Client: The target is an HTH-like domain-containing protein from Alphaproteobacteria.
Target sequence: MRLEDAAKALRAMYDDPATGKAVSIHLFGIRYADSLKGMPLEEIVIRAGLPKSYQTEVRKGINLARHVVEK
Binder sequence at the start, the first template: SETTRRSRRYNRRLRRAEDAGDDALFDRIFDEMVSFLRRAAAAAAAASGSSSSSSAAAILLPGLFDLDDDFDADLFYVLP

This is the structural model for those sequences.
Amino acid sequence: MRLEDAAKALRAMYDDPATGKAVSIHLFGIRYADSLKGMPLEEIVIRAGLPKSYQTEVRKGINLARHVVEK
Amino acid sequence: SETTRRSRRYNRRLRRAEDAGDDALFDRIFDEMVSFLRRAAAAAAAASGSSSSSSAAAILLPGLFDLDDDFDADLFYVLP
């Protein structure tokens, strides 16, 4: 997955009114964990128009992906 | 509660590891936090007589995502 595609996906999830904004960031990390491996999370969140500190919440989601299954 | 205080401390440690760029440290702290939250969930289940994985999600996920007002623990199964 390209950096631009990851930022676009994060922005789309963040803007989706069906999902809470904080939940969307964690869910993005969970759903895209394999695709985000080795990618620059700081740059992804900045390109999505989000504060760089949100990279920590994305990384929590990435790390959580091996502990949960979405219903 | 003690679970809440411990979770906040883990989240501060995670942010510090992120700021330091130390991914291995982040991963170790995250695993420690999950282990702690799993033990907290097991203790809560024992106290209430429940043993479902939905009960584990109700404790583990809010601890990790302590800022989410809209969070729904029913979205996930927690794996053993």

Consultant: Every structure and every verdict on binding here is computed from modelled complexes, not measured.

Client: Take D23H with L75R. Asp23, on the binder's helix 2, forms a salt bridge with the target's Arg59. Leu75, in a loop, shares a backbone-to-backbone hydrogen bond with the target's Lys71. Which is predicted to bind more tightly, the mutant or the template?

Consultant: The mutant, so both mutations carry forward. His23 still hydrogen-bonds to Arg59 and rests against it. Arg75 keeps the backbone pairing and adds a salt bridge to the target's Glu70, although the target's Arg31 is close by with the same charge. The opposite charge at Glu70 probably helps, but the two mutations are not separated.

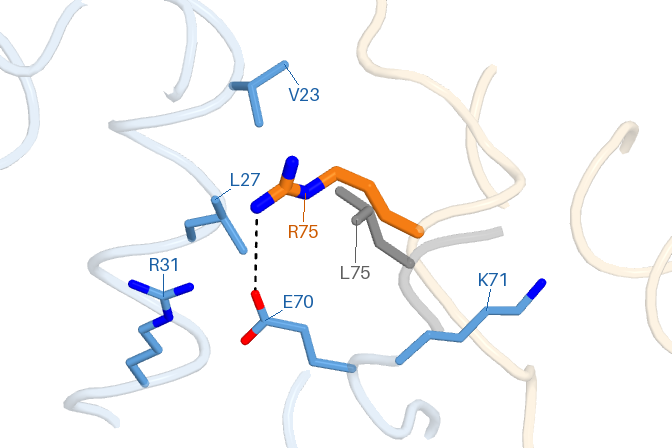
L75R, with the old side chain gray, the new one orange and the target's Val23, Leu27, Arg31, Glu70 and Lys71 blue. In every panel, a dashed line is a polar contact in that particular model; some don't hold up in repeat predictions, and the text doesn't count them.

Client: Next, D66N. Asp66 sits in a loop near the target's Glu57, which has the same charge. How does the mutant compare with the template in predicted affinity?

Consultant: It matches the template closely, and the template stays as it is. Asn66 makes no lasting contact with the target. Removing the negative charge should ease any repulsion from Glu57, but that seems to count for little here.

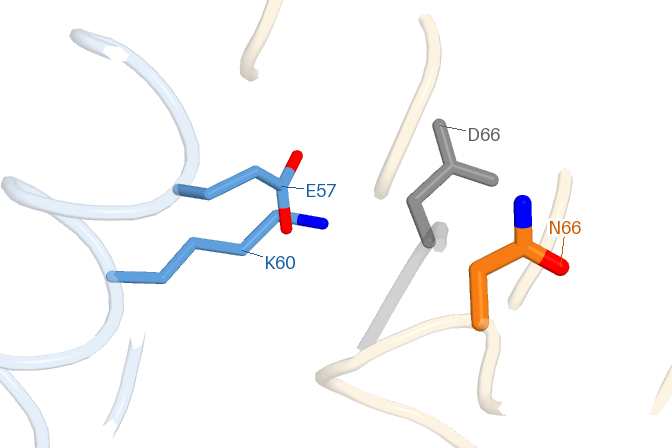
D66N, with the target's Glu57 and Lys60.

Client: Now F76N. Phe76, on the binder's only strand, lies against the target's Leu27, Ile30, Val68 and Glu70. What is the predicted consequence for binding?

Consultant: Reduced binding, so Phe76 stays. Asn76 has only a marginal contact with the target's Val23, and the modelled binder shifts its position. Asparagine is small and polar, so it probably cannot replace a large aromatic ring against those hydrophobic residues.

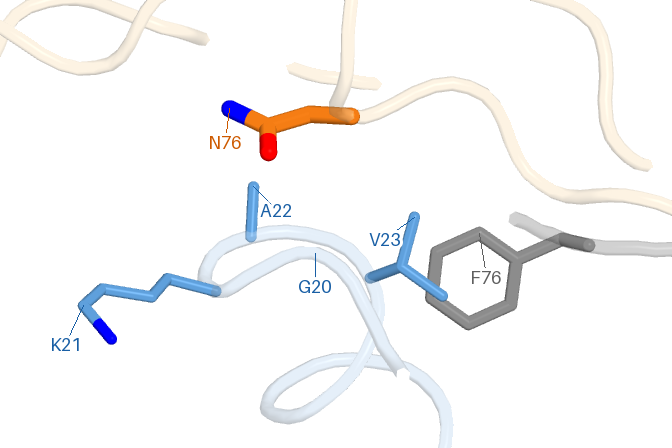
F76N, with the old binder laid onto the new pose and the target's Gly20, Lys21, Ala22 and Val23.

Client: Consider L61S, L67M and F76Q together. Leu61, on helix 3, touches the target's Leu64; Leu67, in a loop, touches Ala22 and Glu57; Phe76 has the contacts just described. In what direction would this move predicted binding?

Consultant: Downward, and by a large margin, so none of the three is kept. Ser61 and Gln76 have no steady contact with the target, while Met67 reaches Ala22, Ile25, Tyr54 and Glu57. The binder shifts again. Losing two hydrophobic contacts to polar side chains is the likely problem, though the shares of the three mutations can't be told apart.

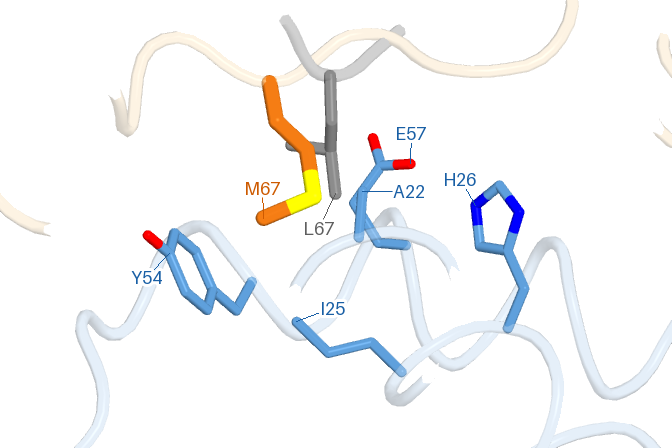
L67M, with the target's Ala22, Ile25, His26, Tyr54 and Glu57.

Client: And L60H, L67I and F76I? Leu60, on helix 3, only grazes the target's Leu64, while Leu67 and Phe76 are as before. Where is this mutant predicted to land relative to the template?

Consultant: Below it, and the template is unchanged. His60 has no steady contact. Ile67 touches Ala22, Tyr54 and Glu57. Ile76 keeps Ile30, Val68 and Glu70 and adds Val69, but loses Leu27. Isoleucine is hydrophobic but smaller than phenylalanine, which may be part of the reason; the trio doesn't show which mutation matters most.

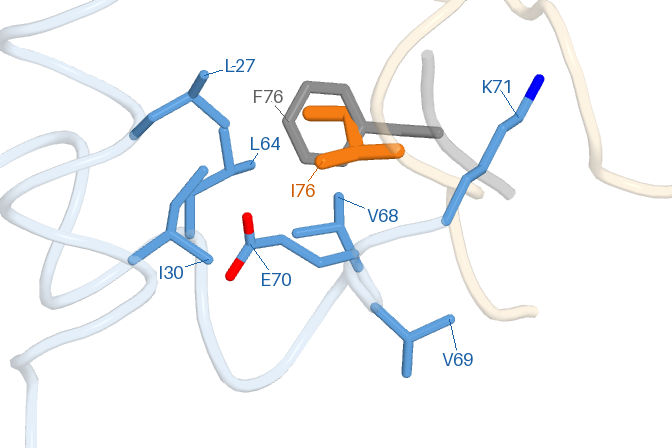
F76I, with the target's Leu27, Ile30, Leu64, Val68, Val69, Glu70 and Lys71.

Client: What about R75E alone? In the template, Arg75 has its salt bridge to Glu70 and its backbone pairing with Lys71. Which is predicted to bind more tightly?

Consultant: The template. Glu75 loses both interactions and finds no steady replacement, and Phe76 next door loses Leu27. A negative side chain is a poor match for the target's negative Glu70, which probably explains the drop.

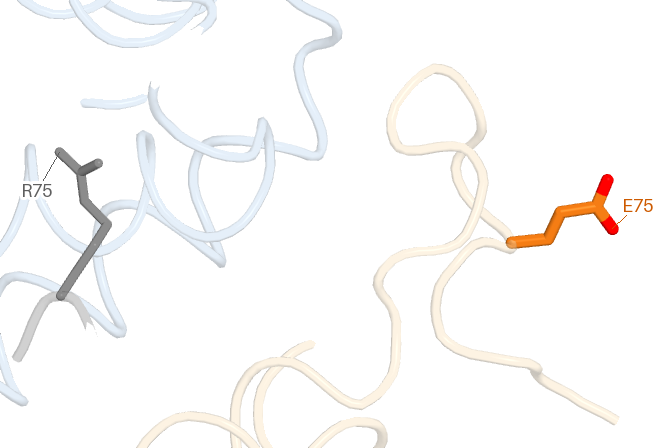
R75E, with the old binder laid onto the new pose and no target residue close enough to be drawn.

Client: Then L60P, again at the helix 3 position that only grazes Leu64. How does its predicted affinity compare with the template's?

Consultant: It falls short, so Leu60 stays. Pro60 makes no steady contact, but so little is lost that contacts alone don't explain the result. Proline often disturbs helices, so the cause may lie within the binder itself.

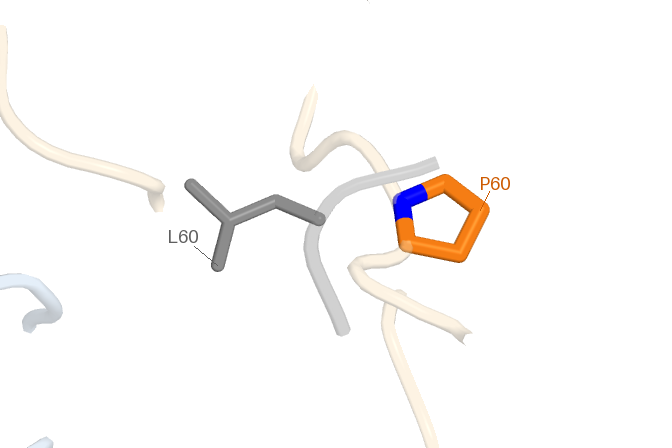
L60P, with the old binder laid onto the new pose and no target residue close enough to be drawn.

Client: Next, L64F. Leu64, on helix 3, rests against the target's own Leu64, and its backbone hydrogen-bonds to the target's Lys60. What is the predicted effect?

Consultant: Essentially unaltered binding, and the template stays. Phe64 keeps both interactions. Both side chains are hydrophobic, which probably explains why the exchange is tolerated.

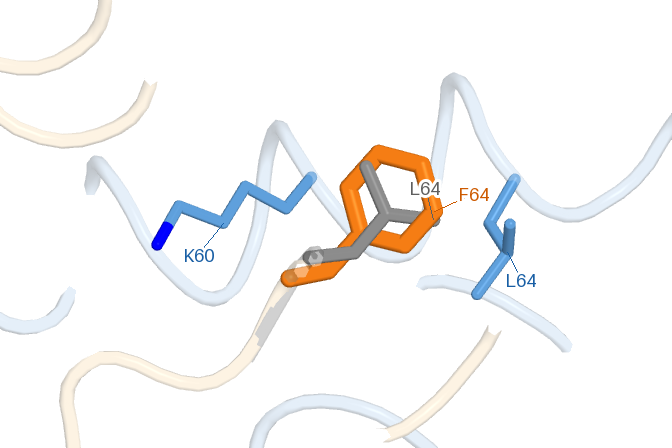
L64F, with the target's Lys60 and Leu64.

Client: Now A57R, D66G and Y77E. Ala57, on helix 3, has no steady contact; Asp66 is near Glu57; Tyr77, on the strand, pairs backbone to backbone with the target's Val69 and touches Lys71. Which way does predicted binding move?

Consultant: Upward, and all three mutations join the template. Glu77 keeps Tyr77's contacts and adds a salt bridge to Lys71. Gly66 touches nothing steadily, and Arg57 sits near Lys71, a like charge that offers no obvious benefit. The new salt bridge is a plausible contributor, but the trio can't be untangled.

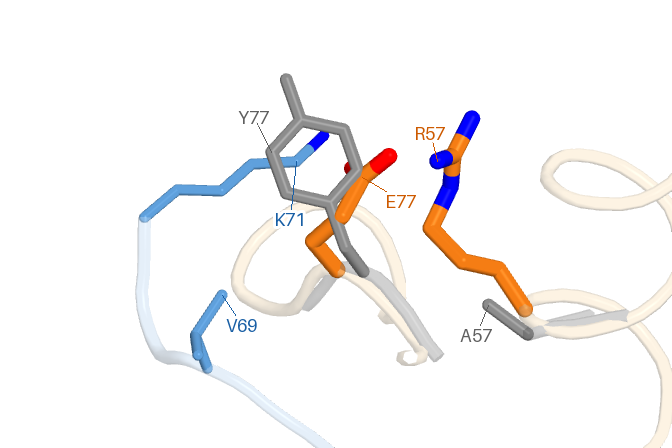
Y77E and A57R, with the target's Val69 and Lys71.

Client: Consider D31W with R57S. Asp31, on helix 2, forms a salt bridge with the target's Arg66, and Arg57 is the residue near Lys71. Where is the mutant predicted to land?

Consultant: Below the template, which keeps Asp31 and Arg57. Trp31 only brushes Arg66, and Ser57 has no steady contact. Tryptophan carries no charge to pair with Arg66, a likely cost, although R57S could also contribute.

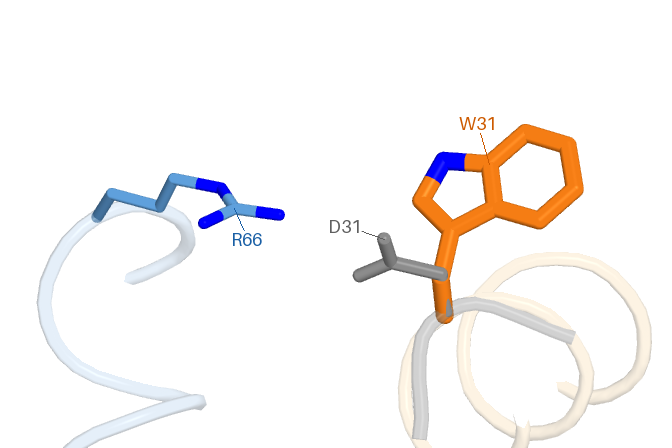
D31W, with the target's Arg66.

Client: What about N11E with F26Y? Asn11, on helix 1, hydrogen-bonds to Lys60; Phe26, on helix 2, lies against Arg59 and Lys60. Which is predicted to bind more tightly?

Consultant: The template, so neither mutation is kept. That is despite Glu11 forming a salt bridge with Lys60, and Tyr26 touching Arg59 and hydrogen-bonding to the backbone of Lys60. Elsewhere, the binder's Leu14 and Phe30 lose their contacts with Lys60. The mixed changes don't settle the cause.

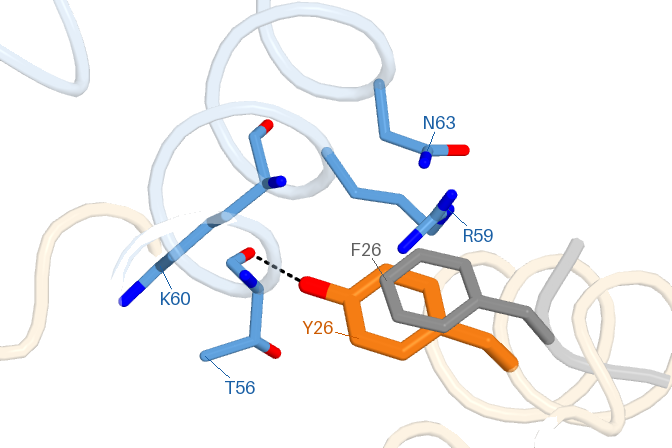
F26Y, with the target's Thr56, Arg59, Lys60 and Asn63.

Client: And R15E with F71L? Arg15, on helix 1, has a marginal contact with the target's Thr56, while Phe71, in a loop, touches Val23. How does predicted affinity compare?

Consultant: The two are about level, and the template stands. Glu15 hydrogen-bonds to Thr56 and rests against it, but sits near the like-charged Glu57. Leu71 still touches Val23, perhaps because it is also hydrophobic.

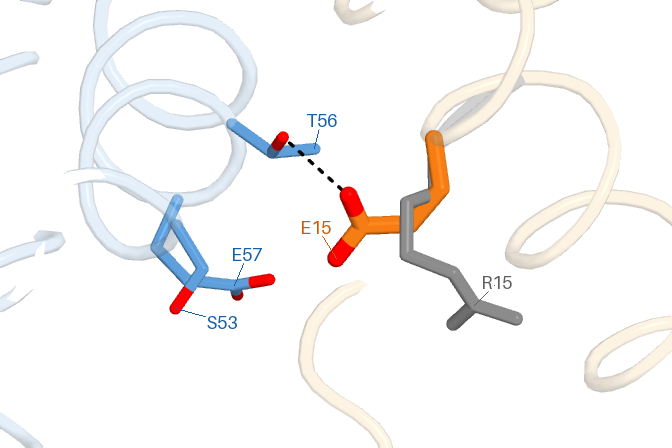
R15E, with the target's Ser53, Thr56 and Glu57.

Client: Take E18A. Glu18, on helix 1, hydrogen-bonds to Gln55, forms a salt bridge with Arg59, and touches both as well as Thr56. What is the predicted consequence?

Consultant: No clear change, so Glu18 remains. Ala18 touches Thr56, and its backbone hydrogen-bonds to Gln55. Alanine cannot form the salt bridge, so that charge pair apparently adds little in the model.

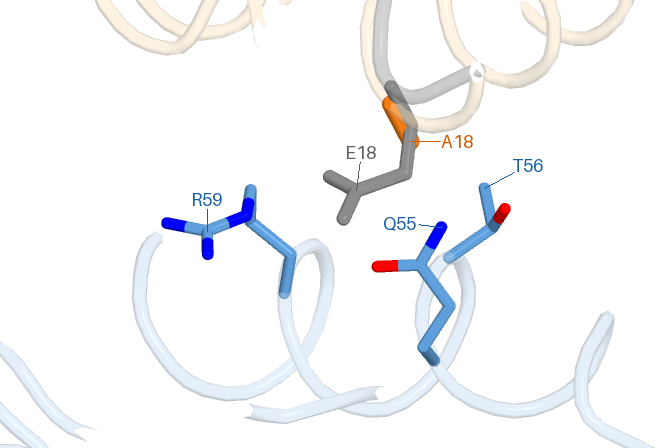
E18A, with the target's Gln55, Thr56 and Arg59.

Client: Now N11Y with R75K. Asn11 still hydrogen-bonds to Lys60. In the current template, Arg75 hydrogen-bonds to the backbone of the target's Thr19, touches that residue, and pairs backbone to backbone with Lys71. In what direction does predicted binding move?

Consultant: Downward, and both mutations are dropped. Tyr11 lies against Lys60 without the hydrogen bond. Lys75 keeps the backbone pairing but loses Thr19. Lysine has arginine's positive charge, so charge alone doesn't explain the loss, and the pair leaves the responsible position open.

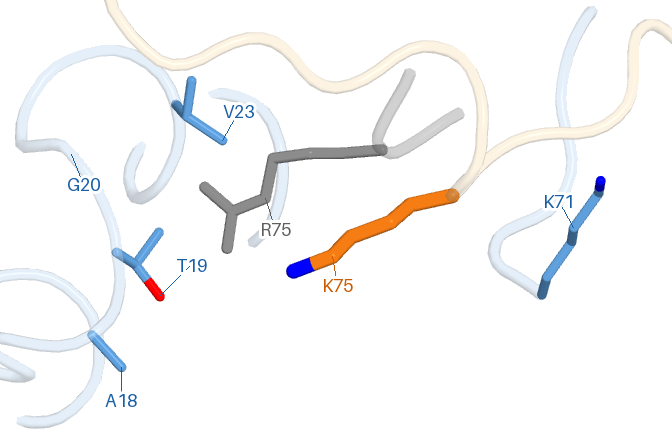
R75K, with the target's Ala18, Thr19, Gly20, Val23 and Lys71.

Client: Then L64I. The binder's Leu64 touches the target's Leu64 and makes its backbone hydrogen bond to Lys60. Where does this mutant land in the predictions?

Consultant: Above the template, so Ile64 carries forward. It keeps the backbone hydrogen bond but loses the steady contact with the target's Leu64, so its own contacts don't explain the gain. Elsewhere, Arg75 regains its salt bridge to Glu70 and touches Leu27, while Glu77 loses its salt bridge to Lys71. The opposite charges at Arg75 and Glu70 may help.

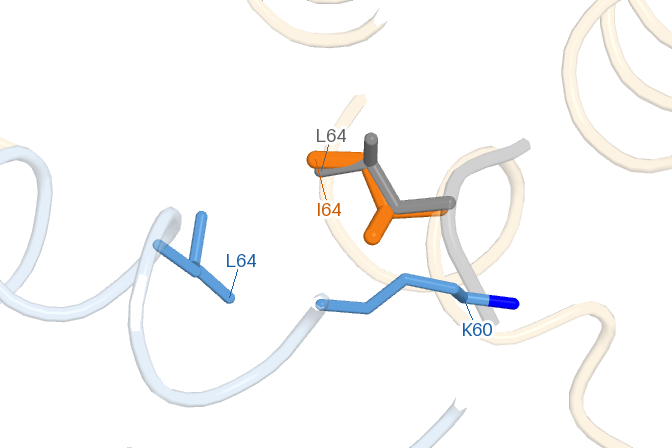
L64I, with the target's Lys60 and Leu64.

Client: How does E18A fare on this new template, where Glu18 has the same contacts with Gln55, Thr56 and Arg59? Which is predicted to bind more tightly?

Consultant: Neither; they look equivalent, and the template keeps Glu18. Ala18 touches only Thr56. Even without the salt bridge or any hydrogen bond to Gln55, the prediction barely moves, which again suggests that Glu18 contributes little.

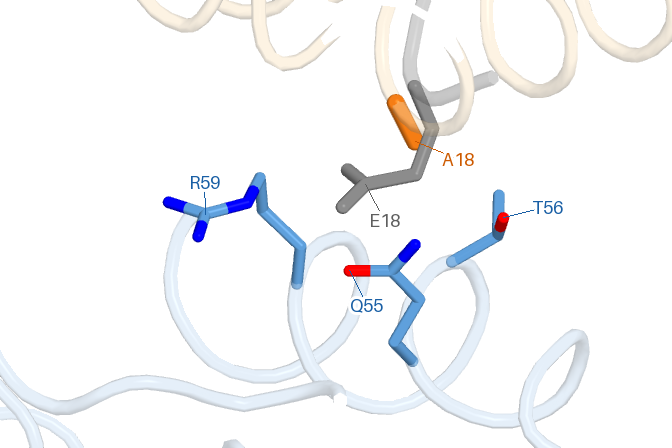
E18A on the newer template, with the target's Gln55, Thr56 and Arg59.

Client: Finally, H23F, E77P and L79Q. His23 hydrogen-bonds to Arg59 and touches it. Glu77 pairs backbone to backbone with Val69 and touches Lys71. Leu79, in the end loop, pairs the same way with His67 and touches His67, Val68 and Val69. How does predicted affinity compare?

Consultant: It falls far short of the template, so all three are rejected. Phe23 still touches Arg59 but loses the hydrogen bond. Pro77 keeps Glu77's listed contacts. Gln79 keeps its backbone bond but loses Val68. A polar side chain suits that hydrophobic spot less well, a possible factor, but the trio doesn't isolate it.

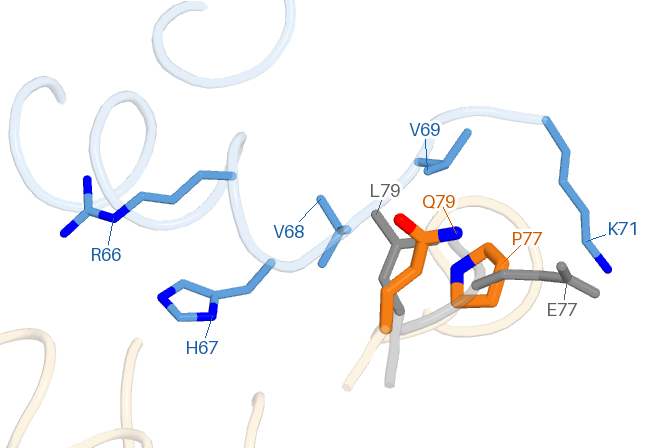
L79Q and E77P, with the target's Arg66, His67, Val68, Val69 and Lys71.

Client: Which design stands best overall, and how does it compare with the start?

Consultant: The template with D23H, L75R, A57R, D66G, Y77E and L64I, which is predicted to bind far better than the starting design.
Final binder sequence: SETTRRSRRYNRRLRRAEDAGDHALFDRIFDEMVSFLRRAAAAAAAASGSSSSSSARAILLPGIFGLDDDFDADRFEVLP

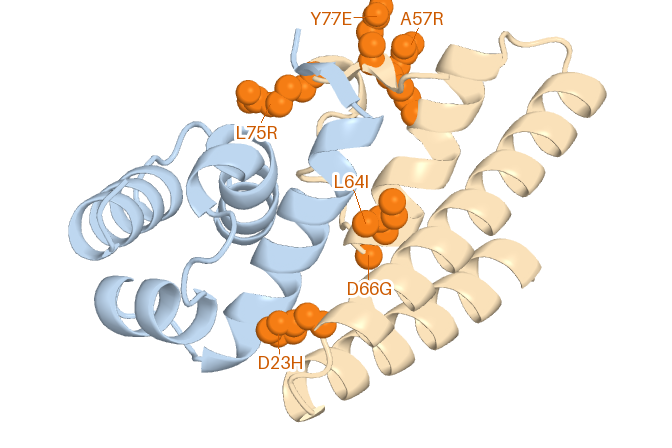
The whole final complex, with the target pale blue, the binder pale orange and the side chains that differ from the start as orange spheres.

Client: So what does this target want from a binder?

Consultant: The predictions favor a large hydrophobic residue at 76, against Leu27, Ile30 and Val68. Phenylalanine is the best tried: asparagine loses on its own, and glutamine and isoleucine lose within groups. Leucine at 61 and 79 also looks worth keeping, though their polar replacements were tried only in groups.

At 75, the predictions favor arginine, which can pair with Glu70. Glutamate there is unfavorable on its own; lysine is doubtful, having been tried only alongside N11Y. Acidic residues suit the target's positive patches: Asp31 faces Arg66, and Glu77 lies beside Lys71. The evidence for both comes from combined mutations, and Glu18 shows that a salt bridge doesn't always matter.

Position 64 accepts hydrophobic side chains, with isoleucine ahead of leucine and phenylalanine. Positions 18 and 66 look tolerant. Avoid proline at 60, and be cautious about replacing Asn11 or Phe26: the changes tried there all sit in losing pairs, so the blame remains unassigned.